A nanobody against a Sel1 repeat protein from Reyranella soli

The starting design is a 124-residue nanobody that sits against the helices and adjoining loops of a Sel1 repeat family protein from Reyranella soli, holding on mainly through CDR2 and CDR3. The structures and binding effects described here all come from computation, and experiments might tell a different story.

Target sequence, possibly one domain of the protein: MTKGTELLRQAAAENVPSALYDLAVSYEKGIGTKKNTRKAYELYLRAAIWGDKQSYHEVGRCLFYGIGV

Starting design: QVQLVESGGGLVQPGGSLRLSCAASGFTFSIYATAWFRQAPGKEREGVSWLNRDGGFSTYVDSVKDRFTISRHNANNTVYLQMNMLKPEDTAIYYCAAARFIVLSSDTGNYEYWGQGTQVTVSS

Folding the sequences together gives this model.
């Protein structure tokens, strides 16, 4: 995991909604970390629970196409 | 037409301050992450600061940490870089860039929109 992605992970650990979303994208695309679609889905879901509106769409997409579910 | 237009560059003495602005138009700015990059003469373009779409996460390259502050006003379609305690090694062309998600590296390939740059010169 790159230094930038580790800092993003620390912000996501504080449940900052847009950081949770960004970390989910990083895992889904394998940017700054190893690709992990299961982790991406879990982070999109947490982001949505914490109020990130863009993550609502991503959760639906993941469920529809079976991404990380 | 998509545009990012930087302003606020110039000549400043060491220890001085500048505020760069980047005005966005032609796309939905509020869903884009933003970053500032810089390129000194004879050097590769490097990442300086990154800010996600709502400002909830920001970070900086170590050399500017505690001196530079990135911020954004989505209602004005603008991102800013406040640069304090400027040093001659900060001399560069500064570029703003935008992507649909934050990319925390000096790799320029994931940033889809770029400004033309503004010159910052710190004269010793």
């Amino acid at each position: 995991m790159t230094k930038g992605t580790e800092l993003l992970r620390q912000a996501a650990a504080e449940n900052v909604p847009s950081a949770l979303y960004d970390l989910a994208v990083s895992y889904e695309k394998g940017i700054g970390t190893k690709k992990n679609t299961r982790k991406a889905y879990e982070l999109y879901l947490r982001a949505a629970i914490w109020g990130d509106k863009q993550s609502y769409h991503e959760v639906g997409r993941c469920l529809f196409y079976g991404i990380g579910v | 037409q998509v545009q990012l237009v930087e302003s606020g560059g110039g000549l400043v003495q060491p220890g001085g301050s500048l505020r760069l602005s980047c005005a966005a138009s032609g796309f939905t700015f509020s869903i884009y992450a933003t970053a500032w990059f810089r390129q000194a003469p004879g050097k590769e373009r490097e990442g300086v600061s990154w800010l996600n779409r709502d400002g909830g996460f920001s970070t900086y390259v170590d050399s500017v940490k505690d001196r530079f502050t990135i911020s954004r006003h989505n209602a004005n379609n603008t991102v800013y870089l406040q640069m304090n305690m400027l040093k001659p090694e900060d001399t560069a062309i500064y570029y703003c860039a935008a992507a649909r998600f934050i990319v925390l590296s000096s790799d320029t390939g994931n940033y889809e929109y770029w400004g033309q740059g503004t010159q910052v010169t710190v004269s010793s």

Residues are numbered sequentially along each chain, not by an antibody scheme. In CDR2, Asn52 hydrogen-bonds to the target's Ser18 and Asp22, and Asp54 also bonds to Ser18. The binder's Arg53 forms a salt bridge with target Asp52, and both leans on and hydrogen-bonds to target Gln54. Its Phe57 covers the target's Leu7, Leu8 and Ala11.

From CDR3, Phe101 lies across target Val25, Lys29 and Ile31, Ile102 rests against target Asp22, and Leu104 meets target Gly4 and Leu8. The framework adds a salt bridge from Asp62 to the target's Lys3. Each variant is built on the best design so far, the working design, and compared with it.

My read on Leu104Tyr, in CDR3, is a large predicted loss in affinity. The leucine sits against target Gly4 and Leu8, whereas with tyrosine the nanobody cannot be placed reliably. A glycine leaves the helix surface open to close approach, and I suspect a long, rigid ring spoils that fit.

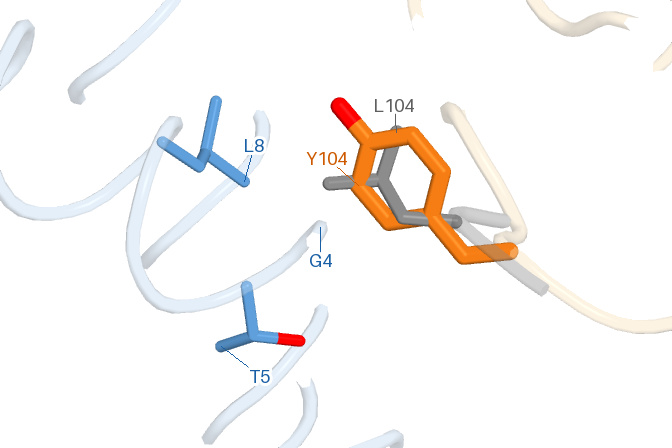
Leu104Tyr beside target Gly4, Thr5 and Leu8, with the old side chain in gray, the new one in orange and the target's residues in blue. Dashes in these pictures mark polar contacts in a single prediction; the text follows the consensus of the predictions, so the two can differ.

Under Ile102Phe, also in CDR3, the computed affinity drops sharply. Isoleucine lies against target Asp22, and the phenylalanine variant has no dependable binding position. Since Asp22 also bonds to the binder's Asn52, a bulkier neighbor may disturb both loops at once.

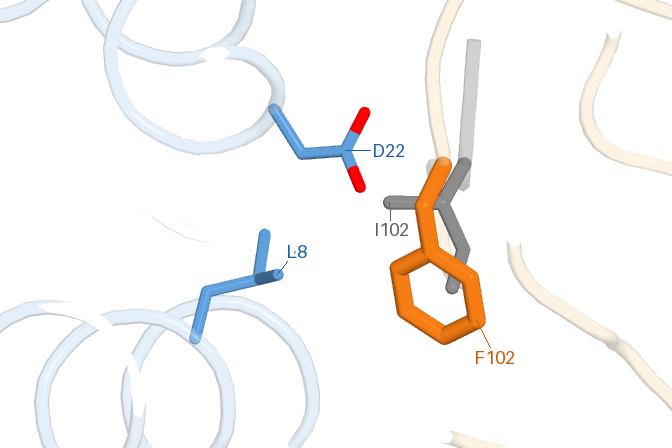
Ile102Phe with target Leu8 and Asp22.

Following Gly56Trp, in CDR2, the binder is predicted to bind far more weakly. Gly56 only grazes target Val16 and Ser18, and with tryptophan there the model finds no convincing complex. What looks like spare room may really be a spot where the backbone passes too close to the target for a side chain.

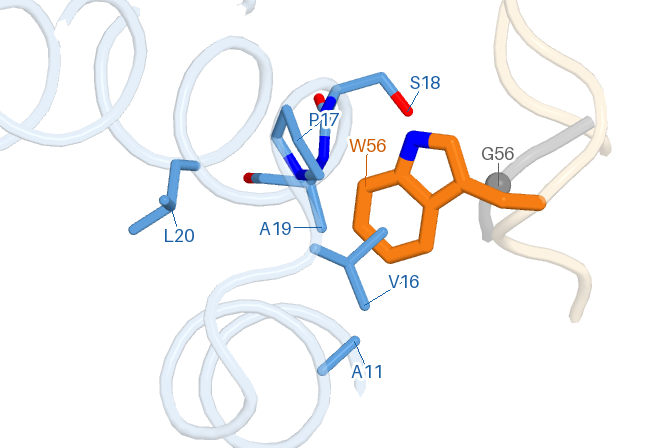
Gly56Trp laid onto the earlier design's pose, with target Ala11 and Val16 through Leu20.

One would expect the Leu104Ala variant to bind much more weakly than the working design. A methyl group replaces the side chain that reached target Gly4 and Leu8, and the docking becomes uncertain. Taken with tyrosine, this suggests that the site needs a hydrophobic group of intermediate size.

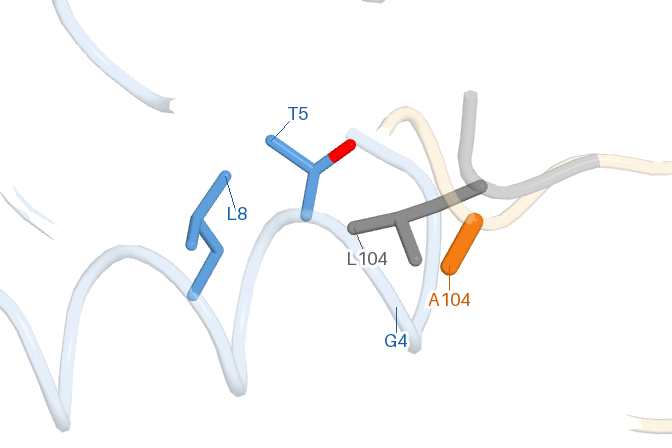
Leu104Ala with target Gly4, Thr5 and Leu8.

The predicted effect of Thr59Ser, in CDR2, is detrimental. Threonine and serine both just brush target Leu7, so the contacts do not explain the loss. The missing methyl may have helped support the binder's own strand.

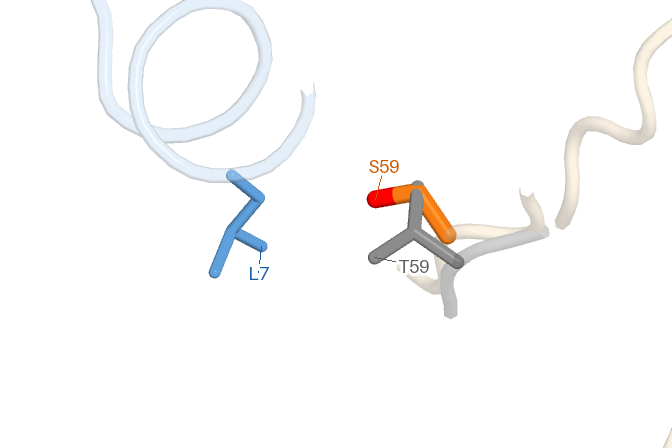
Thr59Ser next to target Leu7.

For Gly56Leu, I read the prediction as a large loss in affinity. The glycine's light touch on target Val16 and Ser18 gives way to a complex with no settled arrangement. Leucine is smaller and more flexible than tryptophan, and a plausible partner for valine, yet it apparently does not fit either.

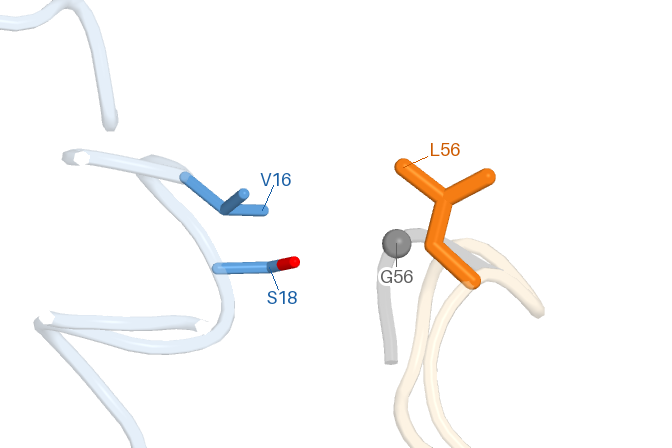
Gly56Leu with target Val16 and Ser18.

With Gly56Asn, the modelled affinity falls steeply. An amide could in principle bond to target Ser18, which glycine merely skirts, but again no trustworthy placement emerges. Polar and nonpolar replacements fare alike, pointing to a lack of space or to a backbone conformation that favors glycine.

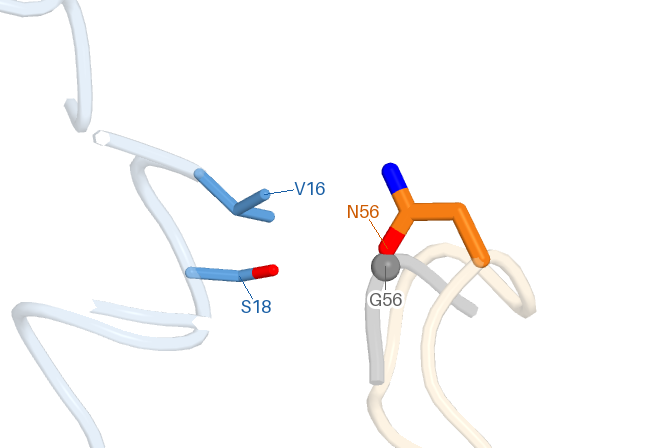
Gly56Asn with target Val16 and Ser18.

After Leu104Ile, the binder is predicted to hold the target more strongly. Isoleucine keeps the contact with target Gly4 but gives up Leu8. Elsewhere, the binder's Arg53 now rests on target Tyr21, and its Val103 on target Ile31. My inference is that moving the branch nearer the backbone, at the same volume, lets the loops seat better in a way that neither tyrosine nor alanine allows. This variant becomes the working design.

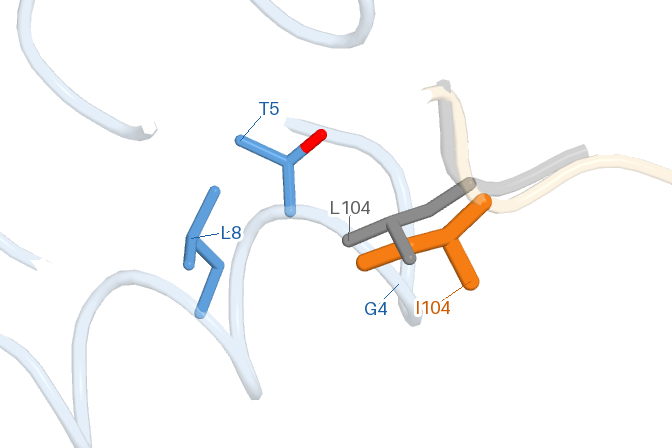
Leu104Ile with target Gly4, Thr5 and Leu8.

I would expect Phe57Leu, in CDR2, to bind far less tightly than this working design. The ring spans target Leu7, Leu8 and Ala11, while leucine reaches only the latter two. The binder's Ile102 picks up target Leu8, and its Arg53 makes a hydrogen bond to target Gln54 but leaves Tyr21. These shifts apparently cannot make up for losing a broad, flat cover over the hydrophobic patch.

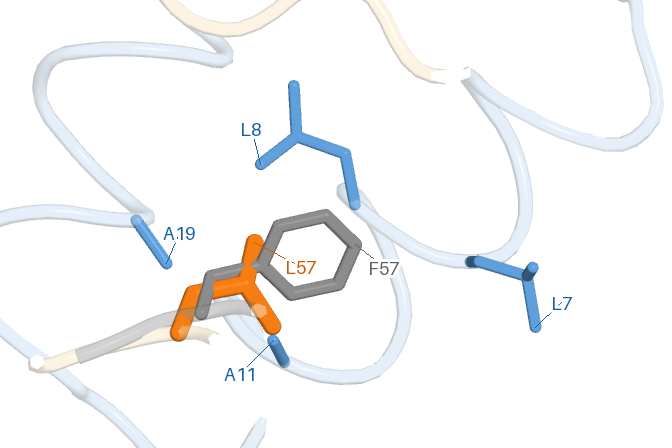
Phe57Leu with target Leu7, Leu8, Ala11 and Ala19.

The computed effect on affinity of Phe101Leu, in CDR3, is unfavorable. In this comparison both side chains lie against target Val25 and Lys29, so the partners alone do not account for it. The ring probably offers more surface to the valine and to the aliphatic stem of the lysine.

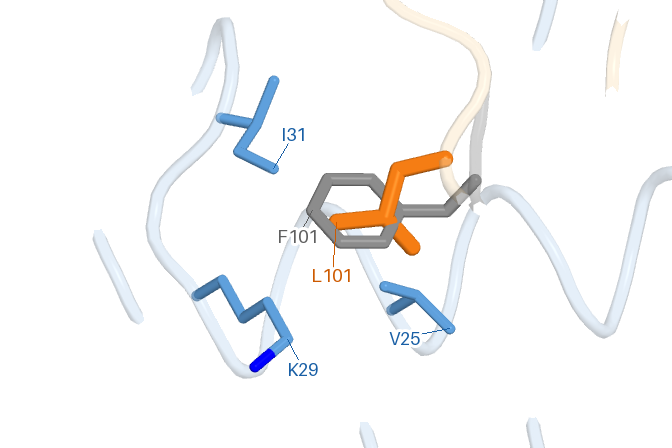
Phe101Leu with target Val25, Lys29 and Ile31.

My reading of Arg53Lys, in CDR2, is a probable gain in predicted affinity. Lysine preserves arginine's salt bridge with target Asp52 and its packing against Tyr21 and Gln54. It adds a contact with Ser18 and a hydrogen bond to Gln54 that arginine lacks in the working design. The slimmer end group seems to fit more easily among these residues while supplying the same charge. The working design now carries Leu104Ile + Arg53Lys.

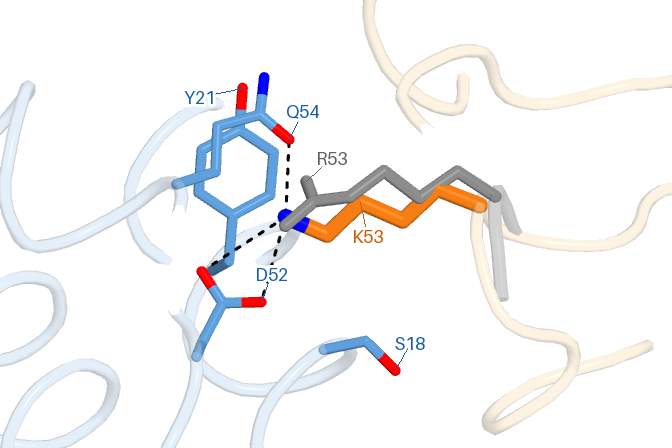
Arg53Lys with target Ser18, Tyr21, Asp52 and Gln54.

Under Arg100Phe, in CDR3, the predicted affinity moves a long way down. Arginine makes only glancing contact with target Tyr21 and Gln54, and phenylalanine only with Gln54. So small a change hardly explains the result. The arginine may help shape CDR3, or its charge may suit a target region that includes Asp52.

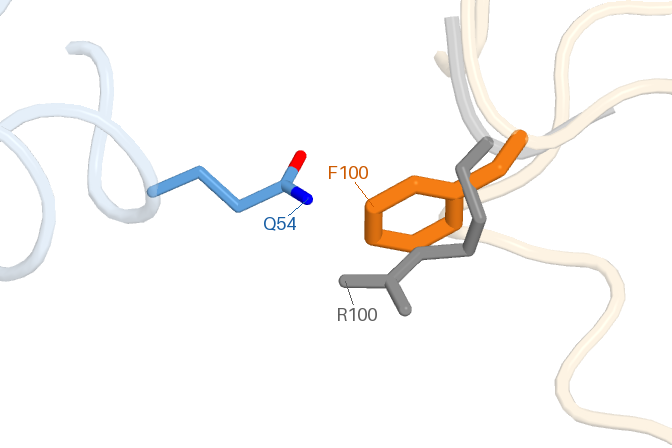
Arg100Phe near target Gln54.

Following Gly56Trp, now on the design with Ile104 and Lys53, modelled binding is much weaker. Glycine still skims target Val16 and Ser18, and tryptophan again leaves the complex without a credible geometry. The edits carried forward do not appear to have opened any room here.

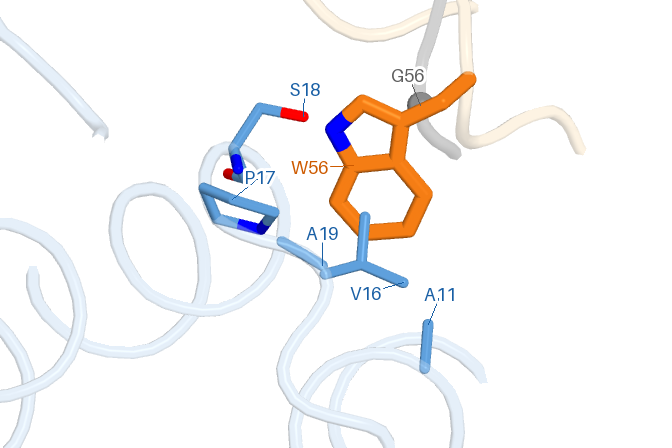
Gly56Trp laid onto the earlier design's pose, with target Ala11 and Val16 through Ala19.

The Phe57Ile variant would be expected to bind much more weakly than the working design. Isoleucine retains target Leu7, Leu8 and Ala11 and adds Ala19. The binder's Thr59 and Ile102 also close in on target Leu7 and Leu8, respectively, and its Arg100 backbone hydrogen-bonds to target Tyr21. Those gains do not explain a loss. As with leucine, I infer that an aliphatic group cannot reproduce the fit of the ring, whatever it touches.

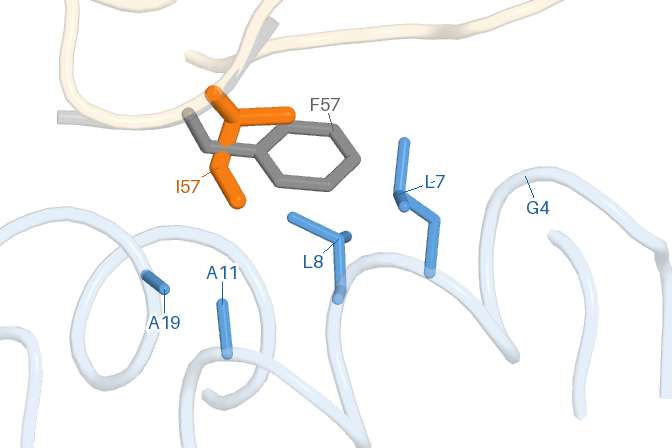
Phe57Ile with target Gly4, Leu7, Leu8, Ala11 and Ala19.

The predicted effect of Phe57Gly is severely detrimental. The side chain covering target Leu7, Leu8 and Ala11 is gone, and the model can no longer say with confidence where the nanobody sits. That is consistent with the ring being a hydrophobic anchor.

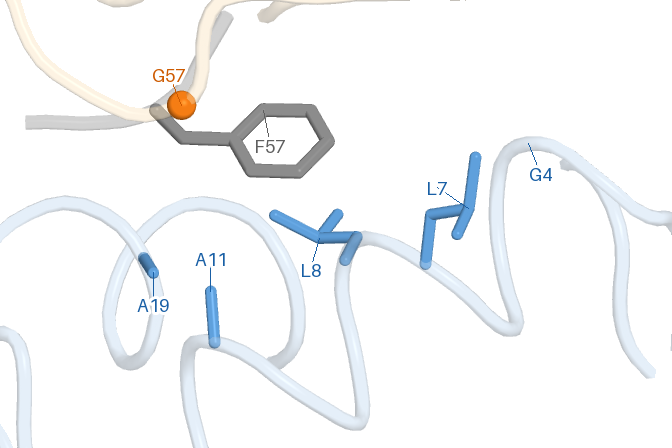
Phe57Gly laid onto the earlier design's pose, with target Gly4, Leu7, Leu8, Ala11 and Ala19.

I take Asn52His, in CDR2, to mean a large loss in computed affinity. Asparagine bridges target Ser18 and Asp22 with hydrogen bonds, while the histidine variant has no well-defined binding mode. Histidine can donate and accept such bonds too, but its larger ring presumably cannot put those atoms where the amide does.

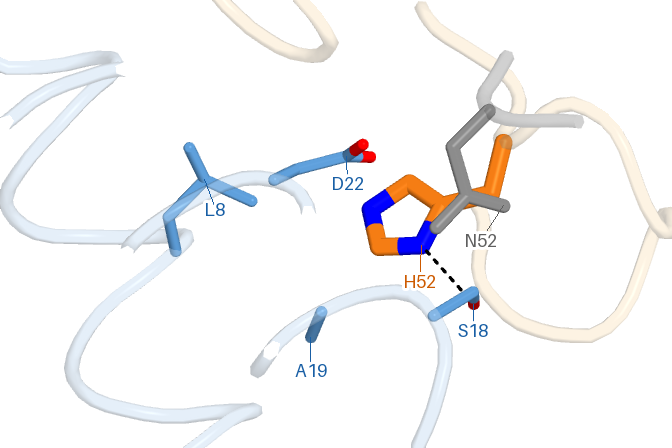
Asn52His with target Leu8, Ser18, Ala19 and Asp22.

With Phe57Trp, the predicted affinity declines. Tryptophan covers target Leu7, Leu8 and Ala11, as phenylalanine does, and extends to Ala19. However, the binder's Lys53 loses its contact with target Ser18 and its salt bridge with target Asp52, and the binder's Asp54 ends up near that same negative charge. The loss is milder than with leucine, isoleucine or glycine, suggesting that an aromatic ring suits the patch but this one is big enough to displace the polar side of CDR2.

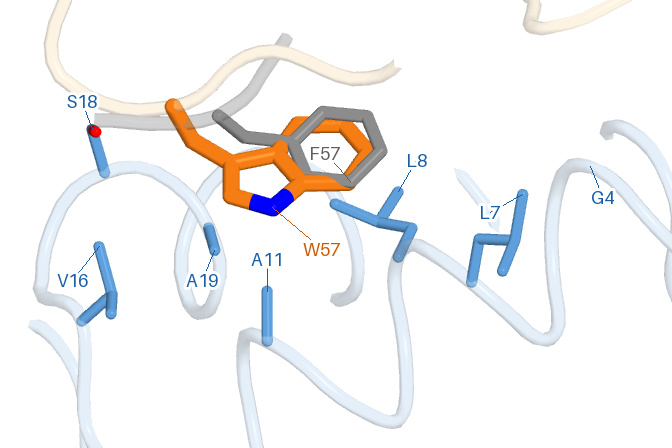
Phe57Trp with target Gly4, Leu7, Leu8, Ala11, Val16, Ser18 and Ala19.

Under Ile31Arg, in CDR1, the modelled affinity stays about where it is. The binder's isoleucine is only marginally in touch with target Gln54, and arginine finds no lasting partner on the target. The position seems peripheral, and the edit is not carried forward.

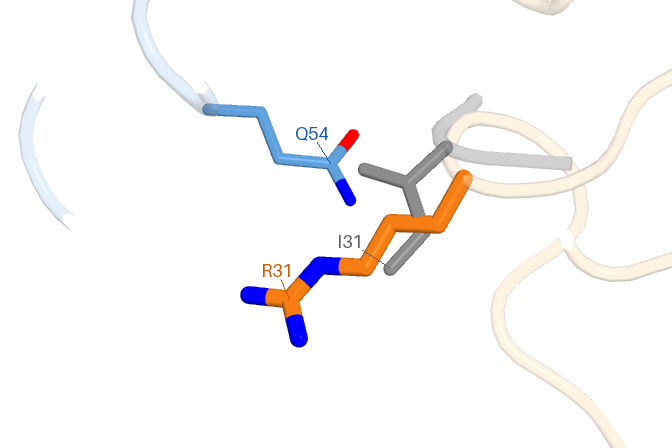
Ile31Arg near target Gln54.

The best design overall is Leu104Ile + Arg53Lys. It is predicted to bind far better than the starting design, and its interface is modelled with confidence.

Final design: QVQLVESGGGLVQPGGSLRLSCAASGFTFSIYATAWFRQAPGKEREGVSWLNKDGGFSTYVDSVKDRFTISRHNANNTVYLQMNMLKPEDTAIYYCAAARFIVISSDTGNYEYWGQGTQVTVSS

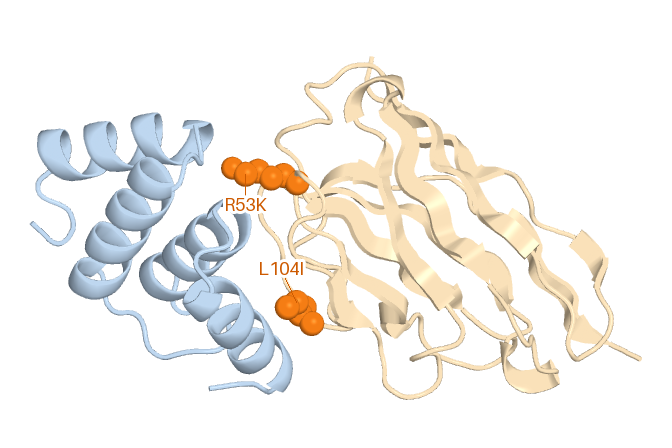
The whole final complex, with the target in pale blue, the binder in pale orange and the side chains that differ from the start as orange spheres.

On the hydrophobic side of this site, the predictions favor phenylalanine at binder position 57, over target Leu7, Leu8 and Ala11, and again at 101, across target Val25, Lys29 and Ile31. They favor medium-sized, branched side chains along the next stretch of CDR3: isoleucine at 102 against target Asp22, and isoleucine at 104 against target Gly4, with the untested Val103 between them reaching target Ile31.

On the polar side, they favor a compact amide at binder position 52 for target Ser18 and Asp22, and lysine over arginine at 53, where it pairs with target Asp52 and nestles among Ser18, Tyr21 and Gln54. The binder's Asp54 and Asp62 keep their bonds to target Ser18 and Lys3, respectively, though neither was varied.

The predictions argue against adding a side chain at binder position 56, shrinking or enlarging the ring at 57, trading the ring at 101 for leucine, putting an aromatic ring at 52, 102 or 104, or trimming 104 to alanine. They also favor keeping Thr59 and Arg100, even though both make little direct contact. What the target appears to want is a close match in shape, with the aromatic anchors and the charge pair at its Asp52 left intact.